Student: How does a small protein cover a long, greasy helical surface while accommodating the charged and polar groups along it? That is the problem at this site on a DUF3782 domain-containing protein from Cyanophyceae.

Target: MTEQITIQDIYALFRESEQQRQEYQRIAEQEMADLRKIVAQTNKQVGGLTSRWGEFVENLIKPAAAKLFKEQGIDVHHTALRVDAQDEKGSIEIDILVENTNEVVAIEVKSHLEVRDIKRFLQTLERFKEAFPKYQNYKLYGAVAGIKIDERSDLFATQEGLFVIAPAGDSVIIANSQILEPRIW

Starting minibinder, 66 residues: SAEAERYMRLAREELAILHPLIAEQKYGFDNVGEVPPSKINATGDAVLDTNEAVNMYLRKAIRAAQ

This is the structural model for those sequences.
Amino acid sequence: MTEQITIQDIYALFRESEQQRQEYQRIAEQEMADLRKIVAQTNKQVGGLTSRWGEFVENLIKPAAAKLFKEQGIDVHHTALRVDAQDEKGSIEIDILVENTNEVVAIEVKSHLEVRDIKRFLQTLERFKEAFPKYQNYKLYGAVAGIKIDERSDLFATQEGLFVIAPAGDSVIIANSQILEPRIW
Amino acid sequence: SAEAERYMRLAREELAILHPLIAEQKYGFDNVGEVPPSKINATGDAVLDTNEAVNMYLRKAIRAAQ
């Protein structure tokens, strides 16, 4: 015997289909919310590594600094980490400062060195001697360093007269030494 | 939508790769001398690249769900 489909049967199928659709939407929205939470927590963990990456690169550069810059004609006598100054215009912080009696190199360290970081660092260099008056008569040089350095960042830093310090094996090198004409601020 | 579910799945797959890399990087930082600097640098590059992929897939999933 063939069963007849009634209007009530059609309404029941529509209601069941709509309820199922609403449940799938609710599940999908919950899964999106859960994913967003996990990604936010993960971004926090990665962000928390930024100081450890900076410290890692600084620890590679510090023992190498004398050799790196002596090969560039800068006879380094002192290296200081995380040097800061405050004045009426605000604060300024330099990740690594290397110097002798008349030359100083300010080094900016990033985990991922991008052009925007270099532009910000150039502004810091323009203000450097105001924040650190004892270097007023020094030759000031700039350098940028990172674990990851974009090709654009390397080129831009070179064009602006900055040393580019990059990892090489278990140490660091000045990656642009052969083509760089170092700027003095 | 099906597209949003696909990007959410891709983001979760990258997260599964990323979390062990973060742990490996922390181990390297906590055990100076046992992990060579070249490895610490390579793992750091991988962490940054994989995290960018996670965030890219999440953004695509959000847009596809709108």

Tutor: The binder lays two helices along the target, from its M32 and L35 past W53 and F56 to loops bearing K148 and D170. Every structure and binding effect here is computed, not measured.

Student: How does predicted binding shift, if at all, with G44M+D49N in the binder?

Tutor: It shifts upward, making this mutant the working design. Glycine only grazes the target's W53, whereas methionine reaches target L49, T50 and W53. D49N gives up a salt bridge to target K148. The added nonpolar packing plausibly outweighs that loss, though the mutations aren't separated.

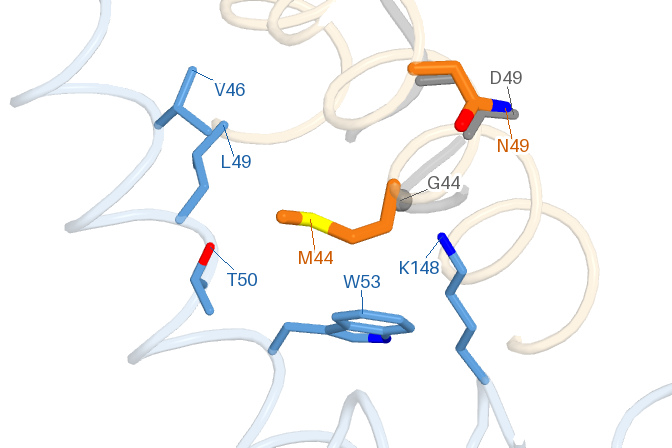
G44M+D49N is shown with old side chains in gray, new ones in orange, and target V46, L49, T50, W53 and K148 in blue. The close-ups each come from a single predicted structure, whose polar contacts are dashed; a bond that most other predictions lack is treated as absent in the text.

Student: Which direction does modelled affinity move with L15M+F29E+N55H?

Tutor: Downward. Binder F29 rests against the target's L49, R52, W53 and F56, and glutamate trades that for a salt bridge to R52. Binder M15 and H55 both reach target V39, but H55 loses the hydrogen bond to target N43. Uncovering the hydrophobic patch is a likely cost.

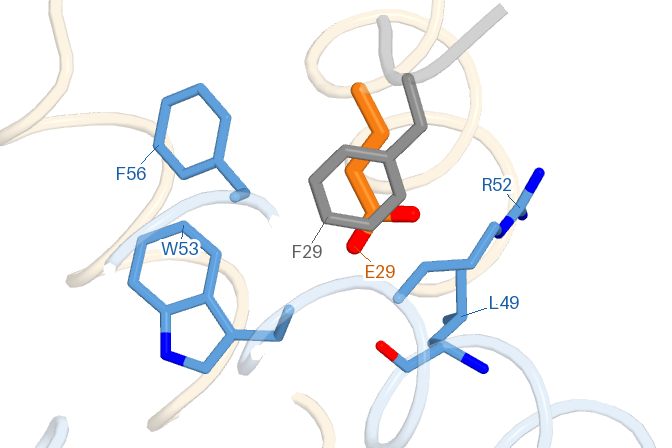
F29E is shown beside target L49, R52, W53 and F56.

Student: Does K26E+Y27F+F29L weaken or strengthen binding?

Tutor: Neither; it's predicted to hold steady, and the working design stays. Binder positions 26 and 27 have little or no target contact either way. Leucine at 29 keeps target R52 and F56 but lets go of L49 and W53, while binder V32 moves against F56, perhaps compensating.

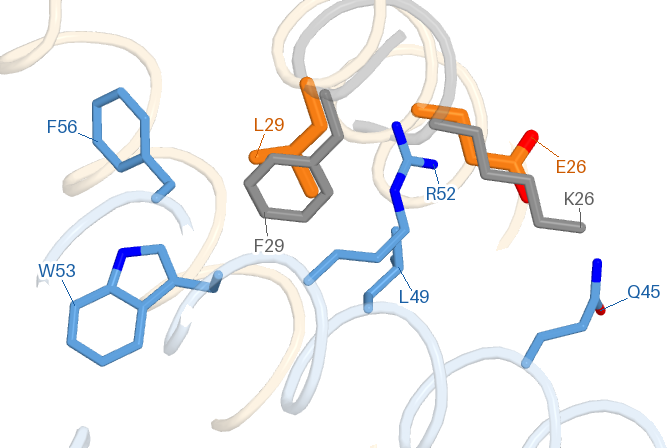
K26E+F29L appears with target Q45, L49, R52, W53 and F56.

Student: True or false: A11S+N55E makes a weaker binder.

Tutor: True, it's predicted to be far weaker. Binder A11 ordinarily touches target L35, and binder N55 hydrogen-bonds to target N43. The mutant can't be placed reliably on the target, so contacts can't tell us which mutation is responsible.

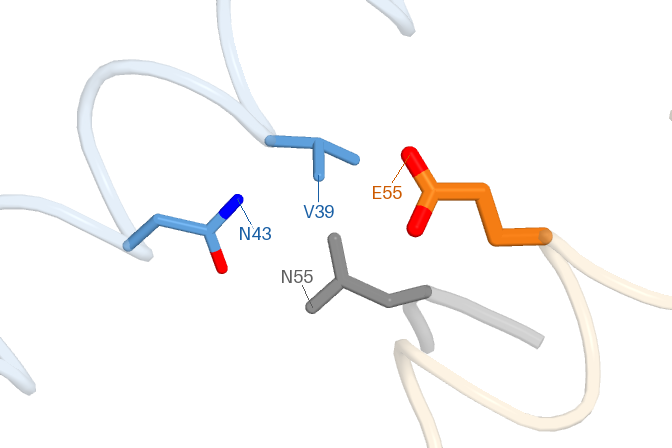
N55E is overlaid on the working design's pose near target V39 and N43.

Student: Is F29L+P36S harmful or helpful to the complex?

Tutor: Roughly neutral in the prediction, so it isn't kept. Leucine again holds target R52 and F56, with binder V32 joining in, so a smaller hydrophobe seems adequate here. Binder loop position 36 only brushes target D170, whether proline or serine.

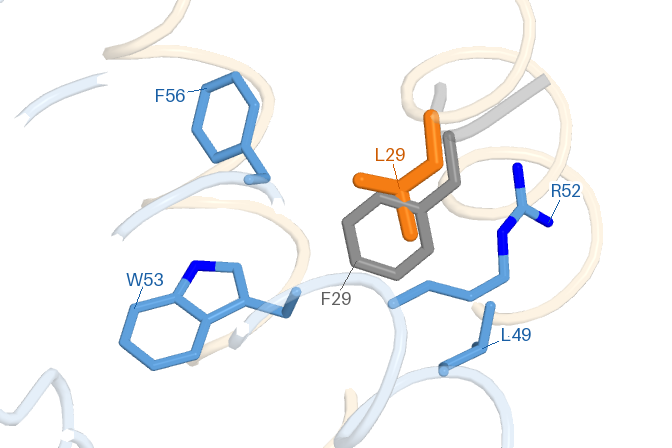
F29L is drawn with target L49, R52, W53 and F56.

Student: I'm tempted to drop N41F+M44G+D45L from the panel. Would I miss a better binder?

Tutor: Yes, it's predicted to bind far better and becomes the working design. Binder N41 hydrogen-bonds to target W53 and touches I147; phenylalanine instead nestles among target F56, L60, I147 and P167. Leucine at 45 meets target K148, where aspartate has no lasting contact. Filling that hydrophobic pocket may be the main gain, and together the mutations more than cover the loss of methionine's packing at 44.

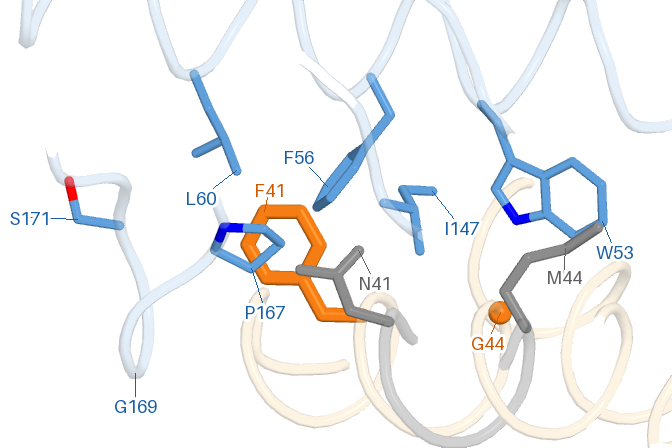
N41F+M44G is shown among target W53, F56, L60, I147 and P167.

Student: Can you tell me how binding shifts with D30M+L58R?

Tutor: Predicted binding hardly shifts, so neither mutation carries forward. D30M removes a salt bridge to target R52. Arginine at 58 loses target L35 and brings a like charge near R36, yet still lies against R36 and V39. Its long carbon stem may partly stand in for leucine.

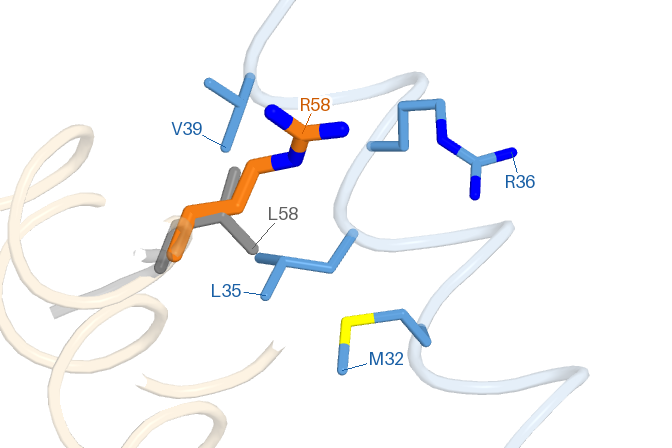
L58R appears beside target M32, L35, R36 and V39.

Student: Which way does affinity move with R12K+Q25F+S38K?

Tutor: Downward, by prediction. Lysine at 12 loosens the contact with target L35, while phenylalanine at 25 meets target L49 and W53 just as glutamine does. S38K loses the side-chain hydrogen bond to target D170 but keeps the backbone one. Binder V47 and L48 also leave target W53, so no single cause stands out.

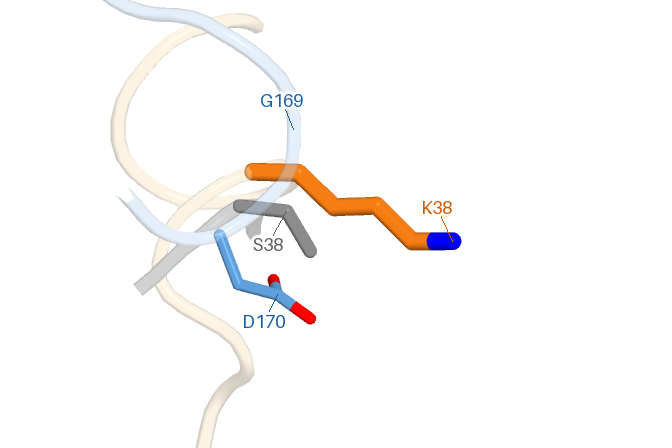
S38K is drawn next to target G169 and D170.

Student: Does F29L+F41N strengthen or weaken binding?

Tutor: It greatly weakens predicted binding. Asparagine at 41 touches target F56, N59 and L60 but loses I147 and P167, while leucine at 29 loses target L49 and F56. Since F29L is tolerated in the previous working design, losing the ring at 41 is the likelier cause.

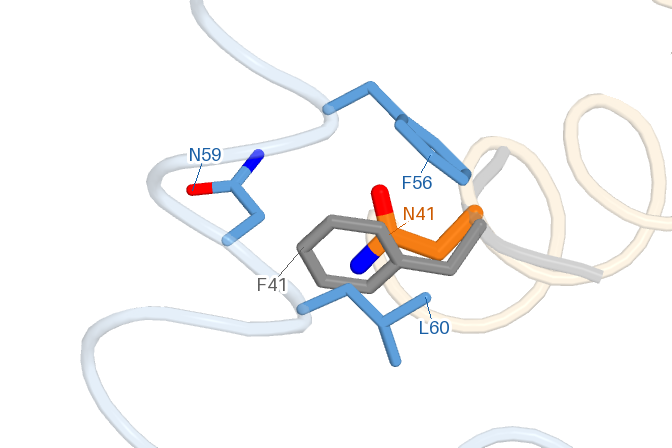
F41N is shown with target F56, N59 and L60, with the old binder overlaid on the new pose.

Student: True or false: I40F+L58D lowers affinity.

Tutor: True, computed affinity falls sharply. Phenylalanine at 40 adds target L49 and W53 to its F56 contact. Aspartate at 58 exchanges packing against target L35, R36 and V39 for a salt bridge to R36, and binder M8 and A11 lose L35 too. The ion pair probably can't repay the lost hydrophobic cover, though I40F may share the blame.

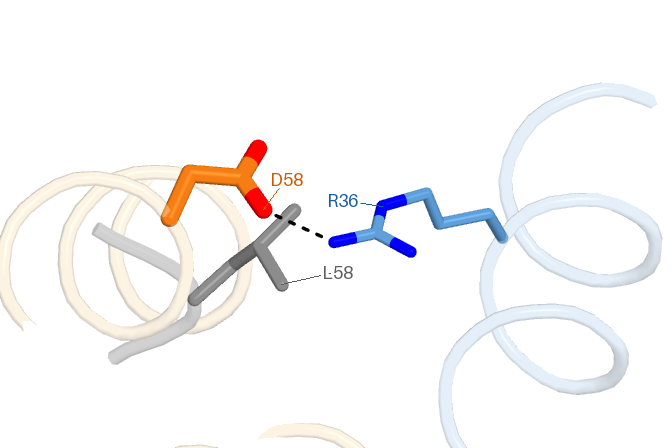
L58D is shown with target R36, with the old binder overlaid on the new pose.

Student: Does S38Y+I62D help or harm the complex?

Tutor: Neither, in the model, and the working design stands. Tyrosine at 38 loses serine's side-chain hydrogen bond to target D170 but retains the backbone one. Aspartate at 62 swaps packing against target M32 and R36 for a salt bridge to R36. Binder A61 picks up M32, which may soften the exchange.

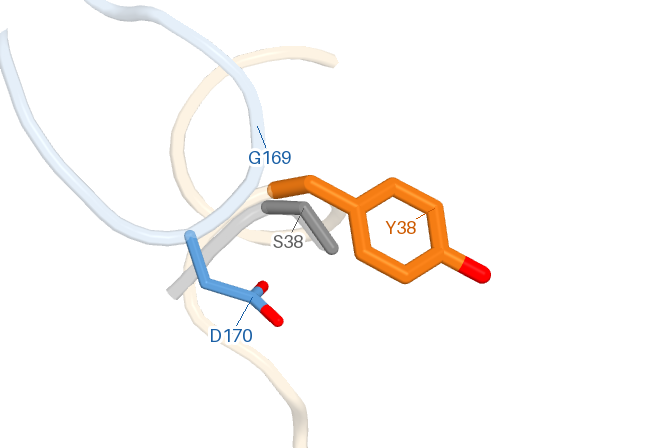
S38Y appears beside target G169 and D170.

Student: Would dropping L18F+I40L+A61I mean missing a better binder?

Tutor: No, drop it; expected binding declines steeply. In the working design, L18 meets target T42, I40 meets target F56, and A61 skims target M32. Larger or reshaped side chains might crowd the interface, but without a trustworthy pose for the mutant, that is a guess.

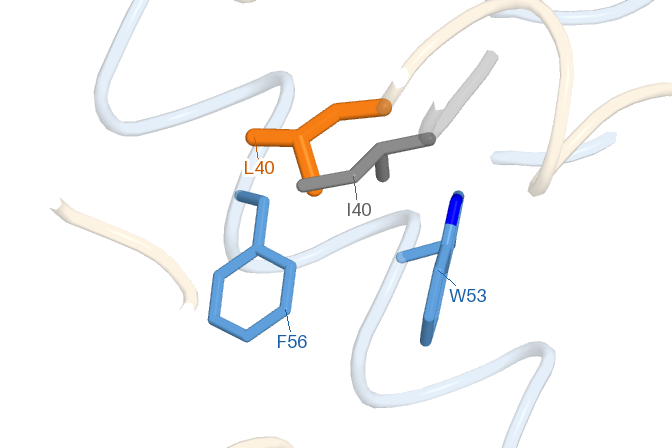
I40L is drawn with target W53 and F56.

Student: How does binding shift, if at all, with L58Y+A65L?

Tutor: It's predicted to stay about level, so these aren't kept. Tyrosine preserves leucine's contacts with target L35, R36 and V39 and adds M32. Leucine at 65 also settles against M32, which alanine scarcely reaches, while binder I62 loses target R36. Extra contact at this end brings no evident benefit.

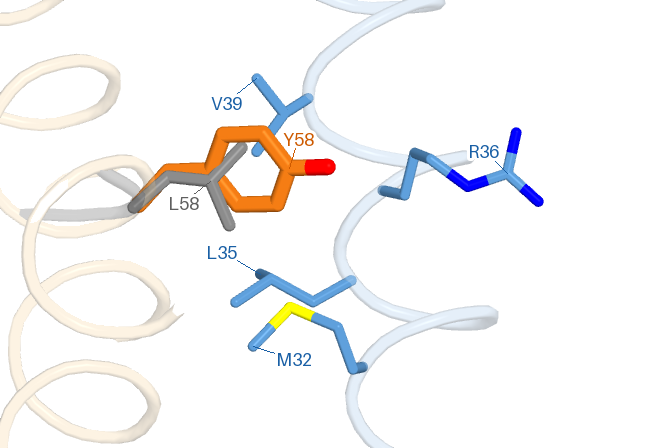
L58Y is shown among target M32, L35, R36 and V39.

Student: Where does affinity go with A11F+L58D?

Tutor: Far downward, by prediction, with no dependable pose to explain it. Binder A11 and L58 both normally touch target L35, so a bulky ring or a short acid could disturb that patch. L58D now appears in two large declines, though never alone.

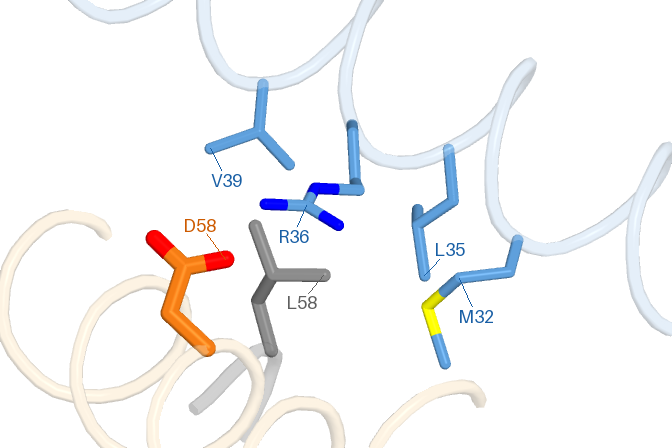
L58D is overlaid on the working design's pose near target M32, L35, R36 and V39.

Student: Does S38K+N55Q weaken or strengthen binding?

Tutor: Neither; modelled binding is steady, and the working design is unchanged. Lysine keeps only the backbone hydrogen bond to target D170, while lying against it and G169. Glutamine at 55 loses the hydrogen bond to target N43. Neither side-chain bond appears essential.

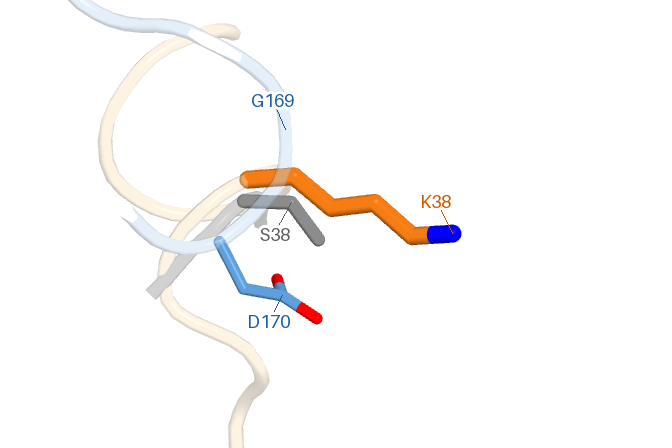
S38K appears with target G169 and D170.

Student: True or false: P36E+S38Y makes the binder weaker.

Tutor: True, much weaker in the prediction. Where proline barely reaches target D170, glutamate puts a second negative charge close to it. Tyrosine keeps the backbone bond to D170. Because S38Y and P36S are each tolerated in other mutants, charge repulsion is the likely explanation.

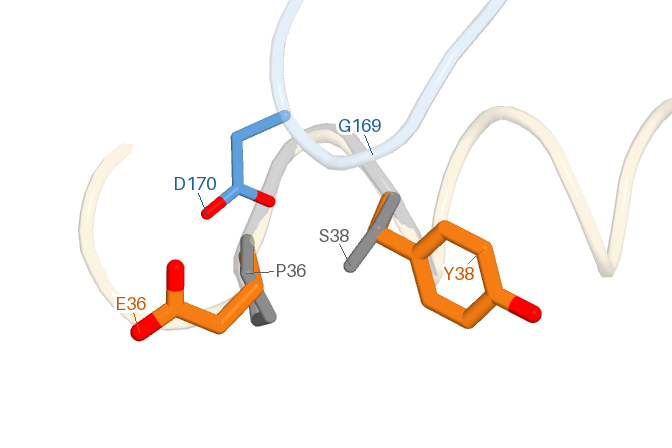
P36E+S38Y is drawn beside target G169 and D170.

Student: Is P37R+G44M harmful or helpful?

Tutor: Helpful to predicted binding, so this becomes the working design. Arginine keeps proline's contacts with target F56, L60 and D170 and adds a backbone hydrogen bond to D170, plausibly because it has the amide hydrogen that proline lacks. Methionine again reaches target L49, T50 and W53, where glycine offers almost nothing. Either mutation or both could supply the gain.

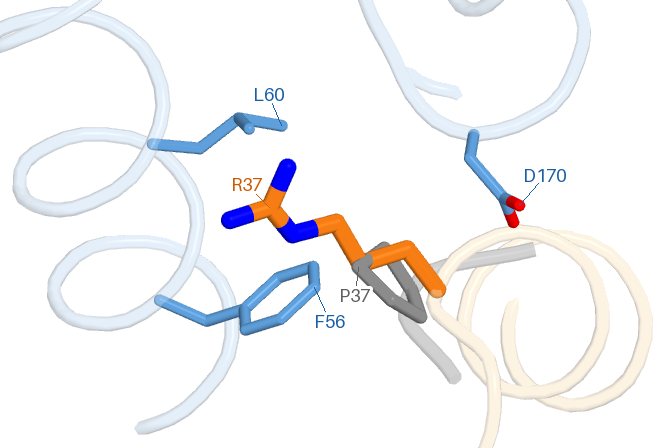
P37R is shown with target F56, L60 and D170.

Student: If I leave out I40F+F41R+M44G, do I miss a better binder?

Tutor: No, predicted binding declines greatly. Position 40 touches target F56 with either side chain. Arginine at 41 keeps target W53 and P167 but loses F56, L60, D170 and S171, and glycine forfeits methionine's packing. A charge seems poorly suited to that pocket, although all three mutations may contribute.

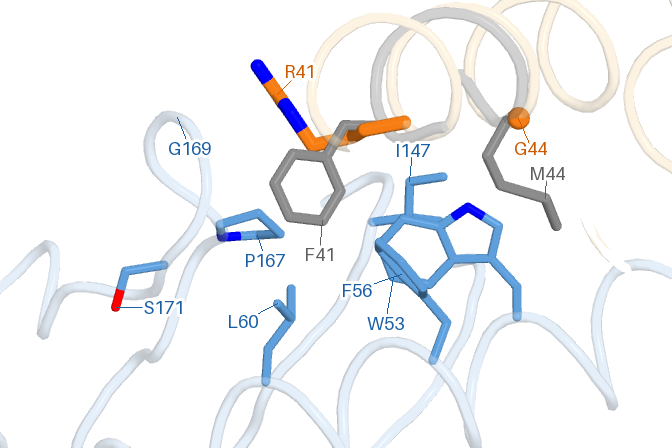
F41R+M44G appears among target W53, F56, L60, I147, P167 and S171.

Student: Which design ranks highest overall?

Tutor: The one carrying P37R+N41F+G44M+D45L+D49N. It's predicted to bind far better than the start, with a confidently modelled interface.

Final sequence: SAEAERYMRLAREELAILHPLIAEQKYGFDNVGEVPRSKIFATMLAVLNTNEAVNMYLRKAIRAAQ

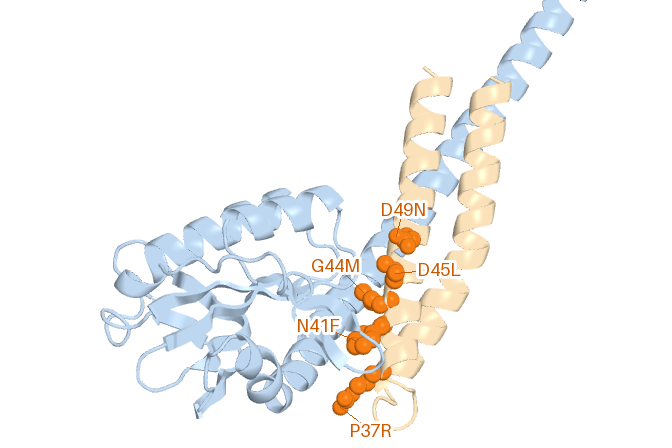
The whole final complex shows the target in pale blue and the binder in pale orange, with side chains that differ from the start as orange spheres.

Student: So what does this target want from a binder?

Tutor: The predictions favor hydrophobic cover around the target's W53, F56 and L60. The strongest case is for phenylalanine at binder position 41, supported by methionine at 44 and phenylalanine at 29, where leucine can also serve. The best design keeps isoleucine at 40 and lays leucine at 45 against target I147 and K148. Near target D170, it makes backbone hydrogen bonds from 37 and 38, and the side chain at 38 can vary. Along target L35 and V39, the predictions favor keeping binder A11 and a side chain at 58 large enough to pack, whether leucine, tyrosine or arginine.

They disfavor acids at binder positions 29, 36 and 58, and asparagine or arginine at 41. These are inferences from grouped mutations, but at both 29 and 58, a new salt bridge looks like a poor substitute for nonpolar packing.